# A helical minibinder on a SET domain methyltransferase

The surface this binder covers combines short helices, strands and loops rich in hydrophobic side chains with a few charged residues and the tail at the end of the target chain. The target is a SET domain-containing protein-lysine N-methyltransferase from Rhodospirillales, and the binder is an 85-residue minibinder with two helices joined by a loop.

Target sequence: MFRLAQVAGKGRGLLATQAIPVGTLIERAPAVRLASAEREVIDRTALFPYTFADPETFGSGSHGCLIVFGQLTFCNHSESPNAVIRWTEDEAGLWALLESVSAIANGEEITLFYTNISEYLSTDLFI

Starting binder sequence: SREGLEKRAAELRARMRGLRAQNEKLLADFREYAEKFMIEGGFSREQQKEFRRKLAQVMKRYDELLAQNDAAKKELQEVEALLAQ

Predicted structure:
């Protein structure tokens, strides 16, 4: 339904390999929730580009993040996204569900809205 | 001597450049490791635990490199202050 590809000016991204109707489950991937203390470790290691805002804690003074073990991690940001991530939890753990929110044409990039776009800067402490 | 202080300052700057390079490699290697898991998908609970262990190891090494860099930076500042006299 999709493939990981190079996207001009954006690095890697996901491209549709067929037409994808609205409301389609594109990928279901396991995820882990990191507490705010664990996020501090992640921020030091430059893994921030691989994190998602935790909808349960985002906007609080002490928030964690989510890491997804799936290719949806590489979806690029758009102000007009054609997909969204839903989060579900079951006895096997936390899951990220990448779902279309508009029709996606064959060859079109699959995009998300990054809720943490302004937070991705890290401080270089080796100066 | 002034020449001794200048030599020491150069040695400290070289050490700091080496520490920066080691940090850059450490983080690049971990990023490649993490990306492999994200591309392959299908993680087990055991693989998720291994990811967390690897992250802890990387962070410990990062803290060690940073401490060494901070120590070198402090000594360099002291040497530079003496050179300014």
């Amino acid at each position: 339904m999709f493939r990981l590809a190079q996207v001009a000016g954006k690095g890697r991204g996901l491209l549709a390999t067929q037409a994808i109707p609205v409301g389609t489950l594109i990928e279901r991937a396991p995820a882990v929730r990191l507490a705010s203390a664990e996020r501090e470790v992640i921020d030091r290691t430059a893994l921030f580009p691989y994190t998602f805002a935790d909808p349960e804690t985002f906007g609080s003074g002490s928030h964690g993040c989510l890491i997804v073990f799936g290719q949806l991690t590489f979806c690029n940001h758009s102000e007009s996204p054609n997909a969204v991530i839903r989060w579900t939890e079951d006895e096997a753990g936390l899951w990220a569900l990448l779902e279309s929110v508009s029709a996606i044409a064959n060859g079109e990039e699959i995009t998300l809205f990054y809720t943490n776009i302004s937070e991705y800067l890290s401080t270089d402490l080796f100066i | 001597s002034r020449e001794g202080l200048e030599k020491r300052a150069a040695e400290l700057r070289a050490r700091m450049r080496g520490l920066r390079a080691q940090n850059e490699k450490l983080l690049a290697d971990f990023r490649e490791y993490a990306e492999k898991f994200m591309i392959e998908g299908g993680f087990s609970r055991e693989q998720q635990k291994e990811f967390r262990r690897k992250l802890a190891q990387v962070m410990k090494r990062y803290d060690e490199l940073l401490a060494q860099n901070d120590a070198a930076k402090k000594e360099l500042q002291e040497v530079e202050a003496l050179l300014a006299q």

All structures and changes in binding described here are computed, not measured. Each trial makes one edit to the parent sequence, meaning the best design so far, and is compared with it.

## The binder's two helices

How does F51E rate as a change to the binder?

Result: Very harmful to predicted binding. F51, on helix 2, rests against the target's F69, while the glutamate variant cannot be placed on the target with confidence. A charge probably suits this greasy contact poorly.

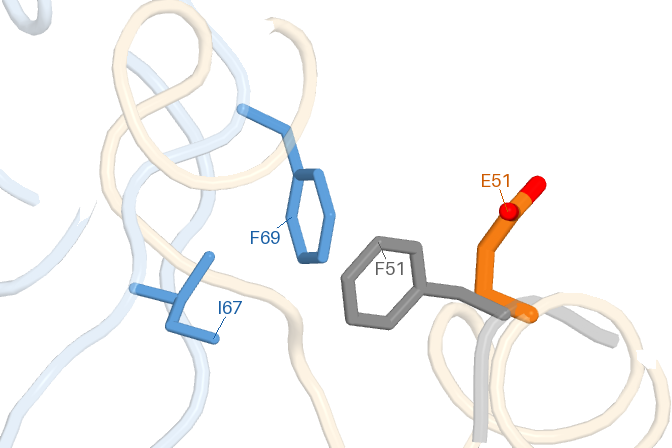
F51E laid onto the parent's pose, with the old side chain gray, the new one orange and target residues I67 and F69 blue. Dashes in these pictures mark polar contacts in a single prediction; the text counts only contacts that most of the models share.

What does L65A do to how well the binder recognises the target?

Result: Predicted recognition looks essentially the same. Shortening this helix 2 leucine removes its contact with the target's F126, and the binder's R20 also lets go of the target's D124 and F126. These contacts appear dispensable.

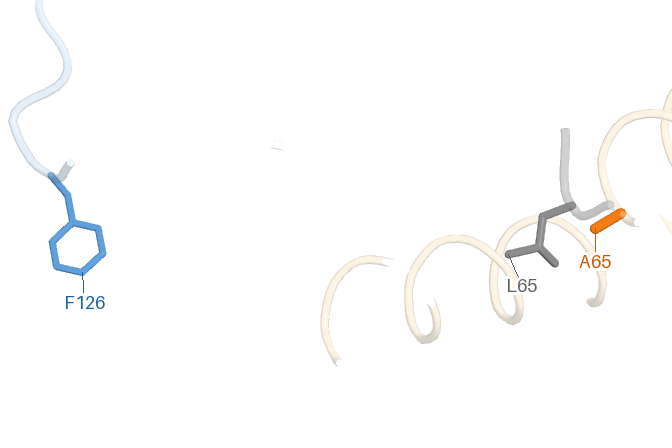
L65A beside the target's F126.

Would R20H leave the binder binding any differently from the parent sequence?

Result: No, essentially no differently, as modelled. On helix 1, arginine forms a salt bridge with the target's D124 and a hydrogen bond to the backbone of F126. Histidine trades both for a hydrogen bond to D124 and still leans on F126.

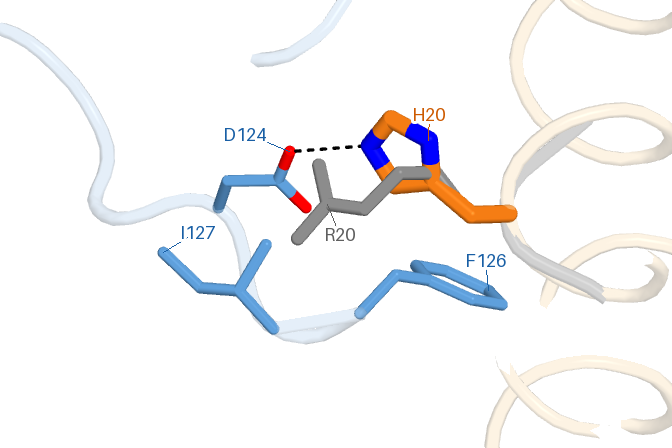
R20H, with the old binder laid onto the new pose, near target residues D124, F126 and I127.

How does predicted affinity change with E35F?

Result: It holds steady. This helix 1 glutamate pairs with the target's R12 and hydrogen-bonds to Y50. Phenylalanine instead lies against R12, L47, Y50 and F74, and the binder's R31 loses its own bond to Y50. Added packing may offset the lost polar contacts.

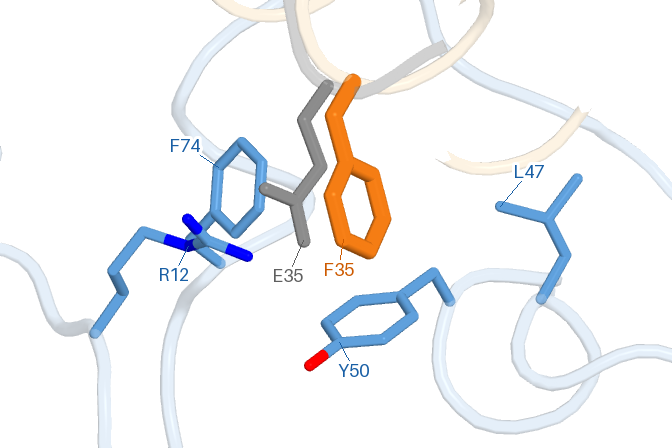
E35F among target residues R12, L47, Y50 and F74.

Will Q48I let the binder engage the target more strongly?

Result: No, it is predicted to bind about as strongly. Glutamine, on helix 2, sits against the target's V32 and F69. Isoleucine keeps both contacts and reaches P30, but the greasier side chain brings no evident advantage, so the starting design remains the parent sequence.

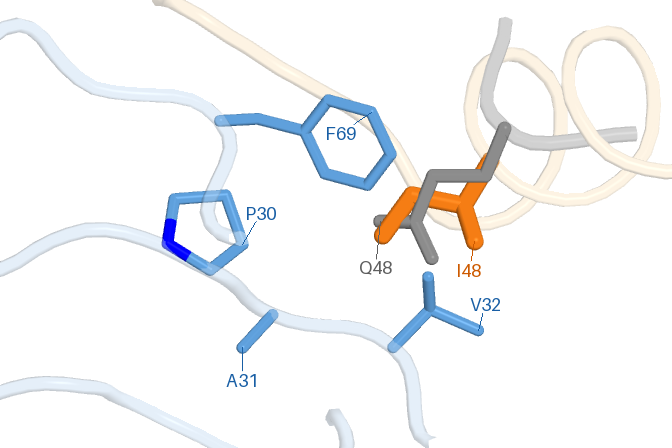
Q48I with target residues P30, A31, V32 and F69.

## The binder's loop and the target's tail

How should we rate F43A?

Result: Beneficial to predicted binding, and the edit joins the parent sequence. The loop phenylalanine touches the target's P30 and F69, whereas alanine keeps only F69. New backbone hydrogen bonds link the binder's M38 to the target's G70 and the binder's G42 to the target's F69. Removing the ring plausibly lets the main chains settle together.

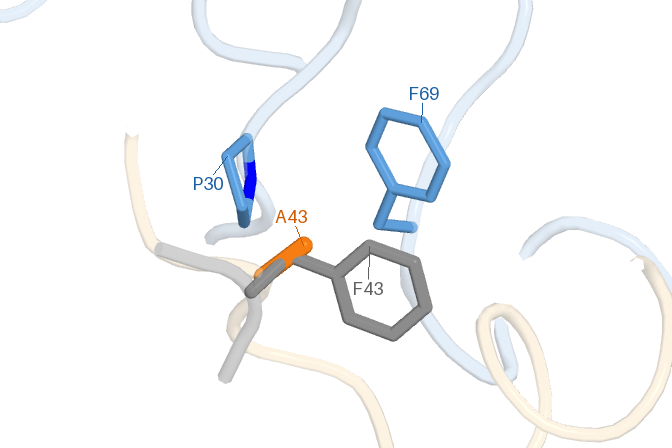
F43A beside the target's P30 and F69.

What effect does R20M have on recognition?

Result: Essentially none is predicted. Methionine stays against the target's F126 but gives up the hydrogen bond to its backbone and the salt bridge to D124. Elsewhere, the binder's R31 no longer sits near the target's similarly charged R12. Position 20 does not seem to need a charge.

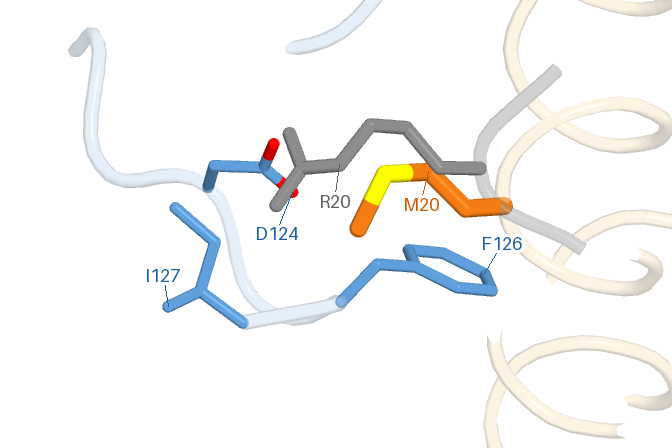
R20M near target residues D124, F126 and I127.

Would G42I make the binder hold the target any differently?

Result: Yes, more weakly in the prediction. The loop glycine's backbone hydrogen bond to the target's F69 disappears, and isoleucine only grazes P30 and F69, although the binder's A43 now reaches P30. A side chain that branches so near the backbone may restrict the loop shape that the bond requires.

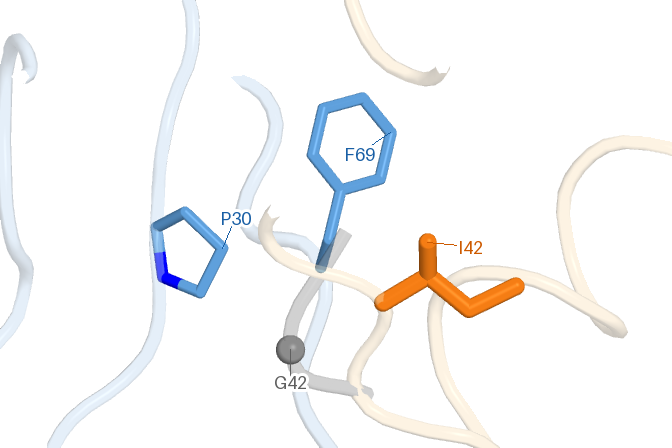
G42I beside the target's P30 and F69.

What happens to predicted affinity with L66M?

Result: It stays level. Leucine, on helix 2, touches both L125 and F126 in the target's tail. The more flexible methionine keeps only L125, at no apparent cost.

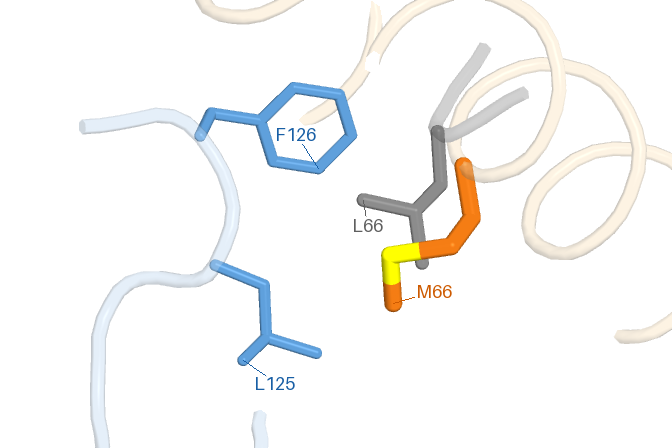
L66M with the target's L125 and F126.

Will L66V give a stronger grip on the target?

Result: No, the modelled grip is about as strong. The shorter valine keeps the target's F126 and loses L125, the reverse of methionine. Neither contact seems essential by itself.

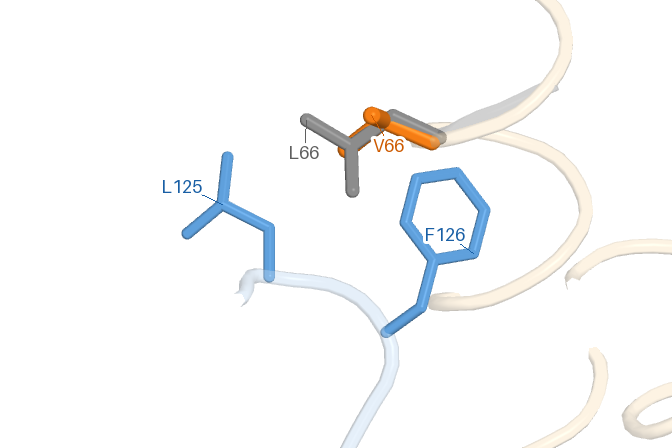
L66V with the target's L125 and F126.

How does L66H rate?

Result: Most likely neutral for predicted binding. Histidine retains the target's F126 but not L125, and the binder's Y62 and L65 lose touch with F126. Farther off, the binder's R45 gains a hydrogen bond to the backbone of the target's E91. Even a polar ring is tolerated at position 66.

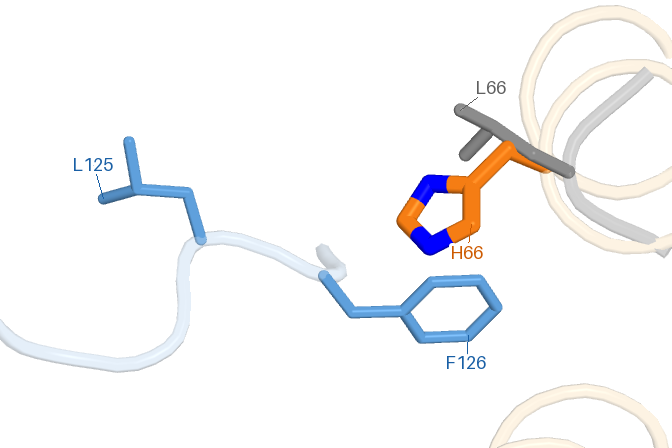
L66H with the target's L125 and F126.

How does L19H affect recognition of the target?

Result: Computed recognition is much the same. This helix 1 leucine only brushes the target's F126, while histidine makes fuller contact. Adding contact with the tail seems to matter as little as trimming it, and the parent sequence still carries F43A alone.

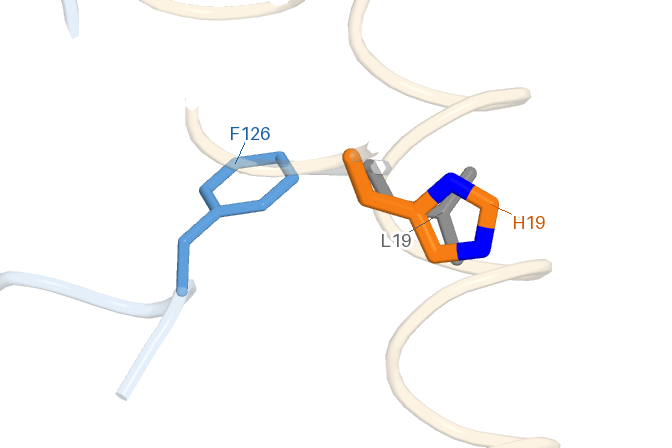
L19H beside the target's F126.

## Around the target's F69 and D124

Would F37L bind any differently from the parent sequence?

Result: Yes, more strongly by prediction, and the edit is carried forward. Both side chains reach from helix 1 to the target's F69. With leucine, the binder's F51 gains contact with the target's V32, while the binder's M38 loses its backbone bond to G70. A smaller hydrophobic residue may ease crowding around F69.

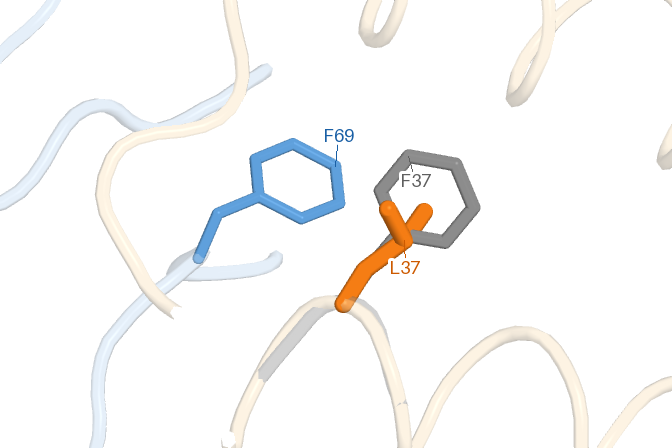
F37L beside the target's F69.

Where does predicted affinity go with G42N?

Result: It holds steady. Asparagine preserves the loop's backbone hydrogen bond to the target's F69, which isoleucine loses. Asparagine readily adopts backbone shapes typical of glycine, so the loop's geometry probably matters more than the absence of a side chain.

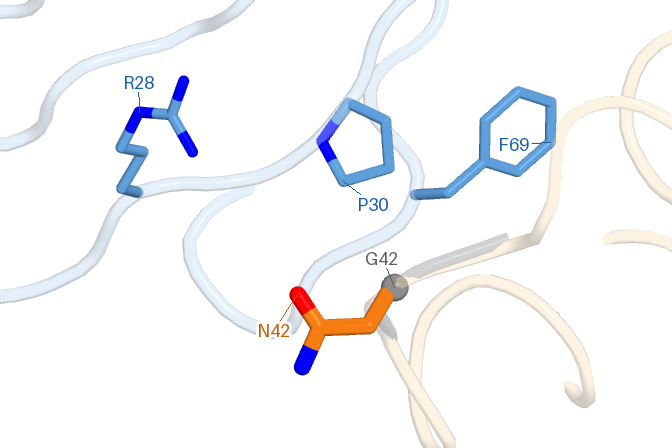
G42N near target residues R28, P30 and F69.

Will R20K strengthen the binder's engagement?

Result: No, it is expected to be about as strong. Lysine keeps the salt bridge to the target's D124 and the contact with F126, dropping only the backbone hydrogen bond. Like histidine and methionine, it stands in adequately for arginine.

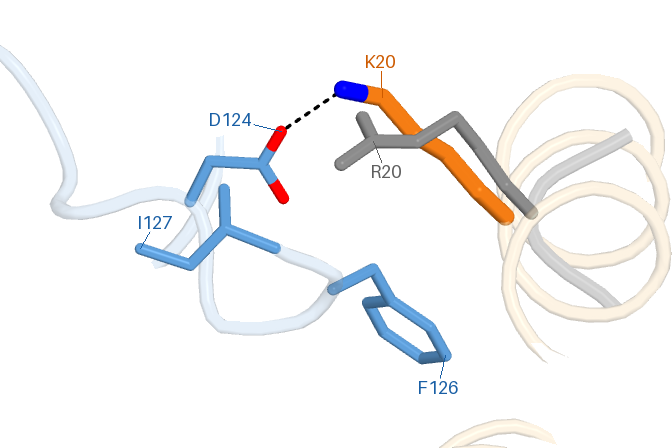
R20K near target residues D124, F126 and I127.

What is the verdict on Q48Y?

Result: Very harmful to predicted binding. Glutamine fits against the target's V32 and F69, but tyrosine merely skims V32. The binder's M59 loses contact with the target's E38, though the binder's M38 regains its backbone bond to G70. Since isoleucine is tolerated here, the likely problem is the size and rigidity of the ring.

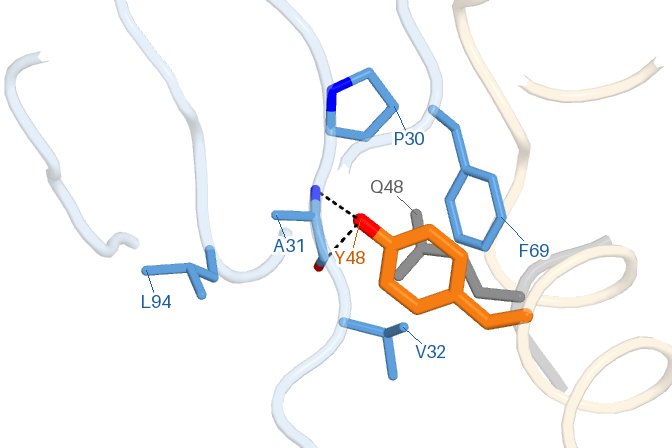
Q48Y among target residues P30, A31, V32, F69 and L94.

## Helix 1 beside the target's R12, L47 and Y50

What does R31A do to recognition?

Result: Predicted recognition improves, and the edit enters the parent sequence. Arginine lies along the target's A46 and L47 and hydrogen-bonds to Y50, while alanine touches only L47. The binder's L19, F30 and M38 gain contacts with the target's F126, I42 and L47, respectively. Meanwhile, the binder's E35 parts from Y50, and its R52 loses a salt bridge to the target's E38. Closer hydrophobic packing may outweigh these polar losses.

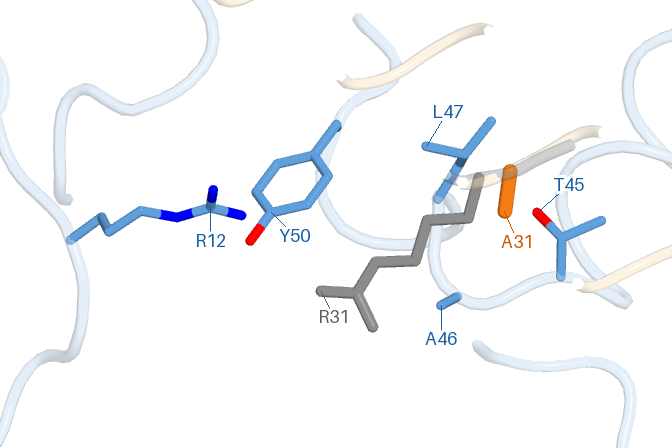
R31A with target residues R12, T45, A46, L47 and Y50.

Would E35D change how the binder holds the target?

Result: No, modelled binding is essentially unchanged. Aspartate is shorter but still forms the salt bridge with the target's R12. The binder's L55 also gains contact with the target's I42, without evident benefit, and the parent sequence stays as it is.

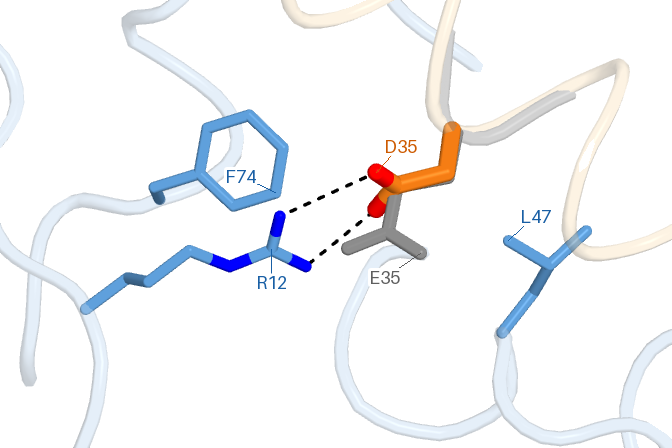
E35D near target residues R12, L47 and F74.

## The interface as a whole

The best design is R31A+F37L+F43A. It is predicted to bind far better than the start, and its interface is modelled with confidence.

Final binder sequence: SREGLEKRAAELRARMRGLRAQNEKLLADFAEYAEKLMIEGGASREQQKEFRRKLAQVMKRYDELLAQNDAAKKELQEVEALLAQ

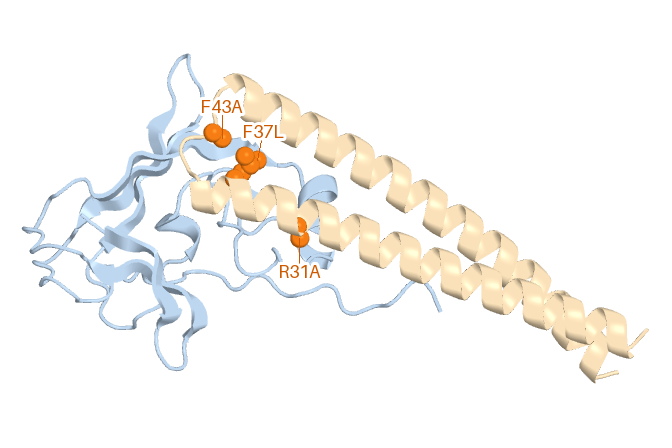
The final complex, with the target pale blue, the binder pale orange and the side chains of R31A+F37L+F43A as orange spheres.

What, then, does this target want from a binder? The predictions favor a snug, largely hydrophobic fit around the target's F69, supplied by the binder's L37, A43, Q48 and F51. They prefer leucine at 37 and alanine at 43 to phenylalanine, support keeping the ring at 51, and accept glutamine or isoleucine at 48. At 42, glycine or asparagine preserves the backbone bond to F69.

On helix 1, they favor alanine over arginine at 31, where it joins the binder's F30, A34 and M38 against the target's L47. The binder's M38 and I39 also cover the target's F74, although no trial tests either. Position 35 accepts either acid or phenylalanine, and positions 19, 20, 65 and 66, facing the tail, tolerate every edit tried without gain.

The choices to avoid, by these predictions, are a negative charge at 51, a large ring at 48 and a β-branched residue at 42, all close to the target's F69.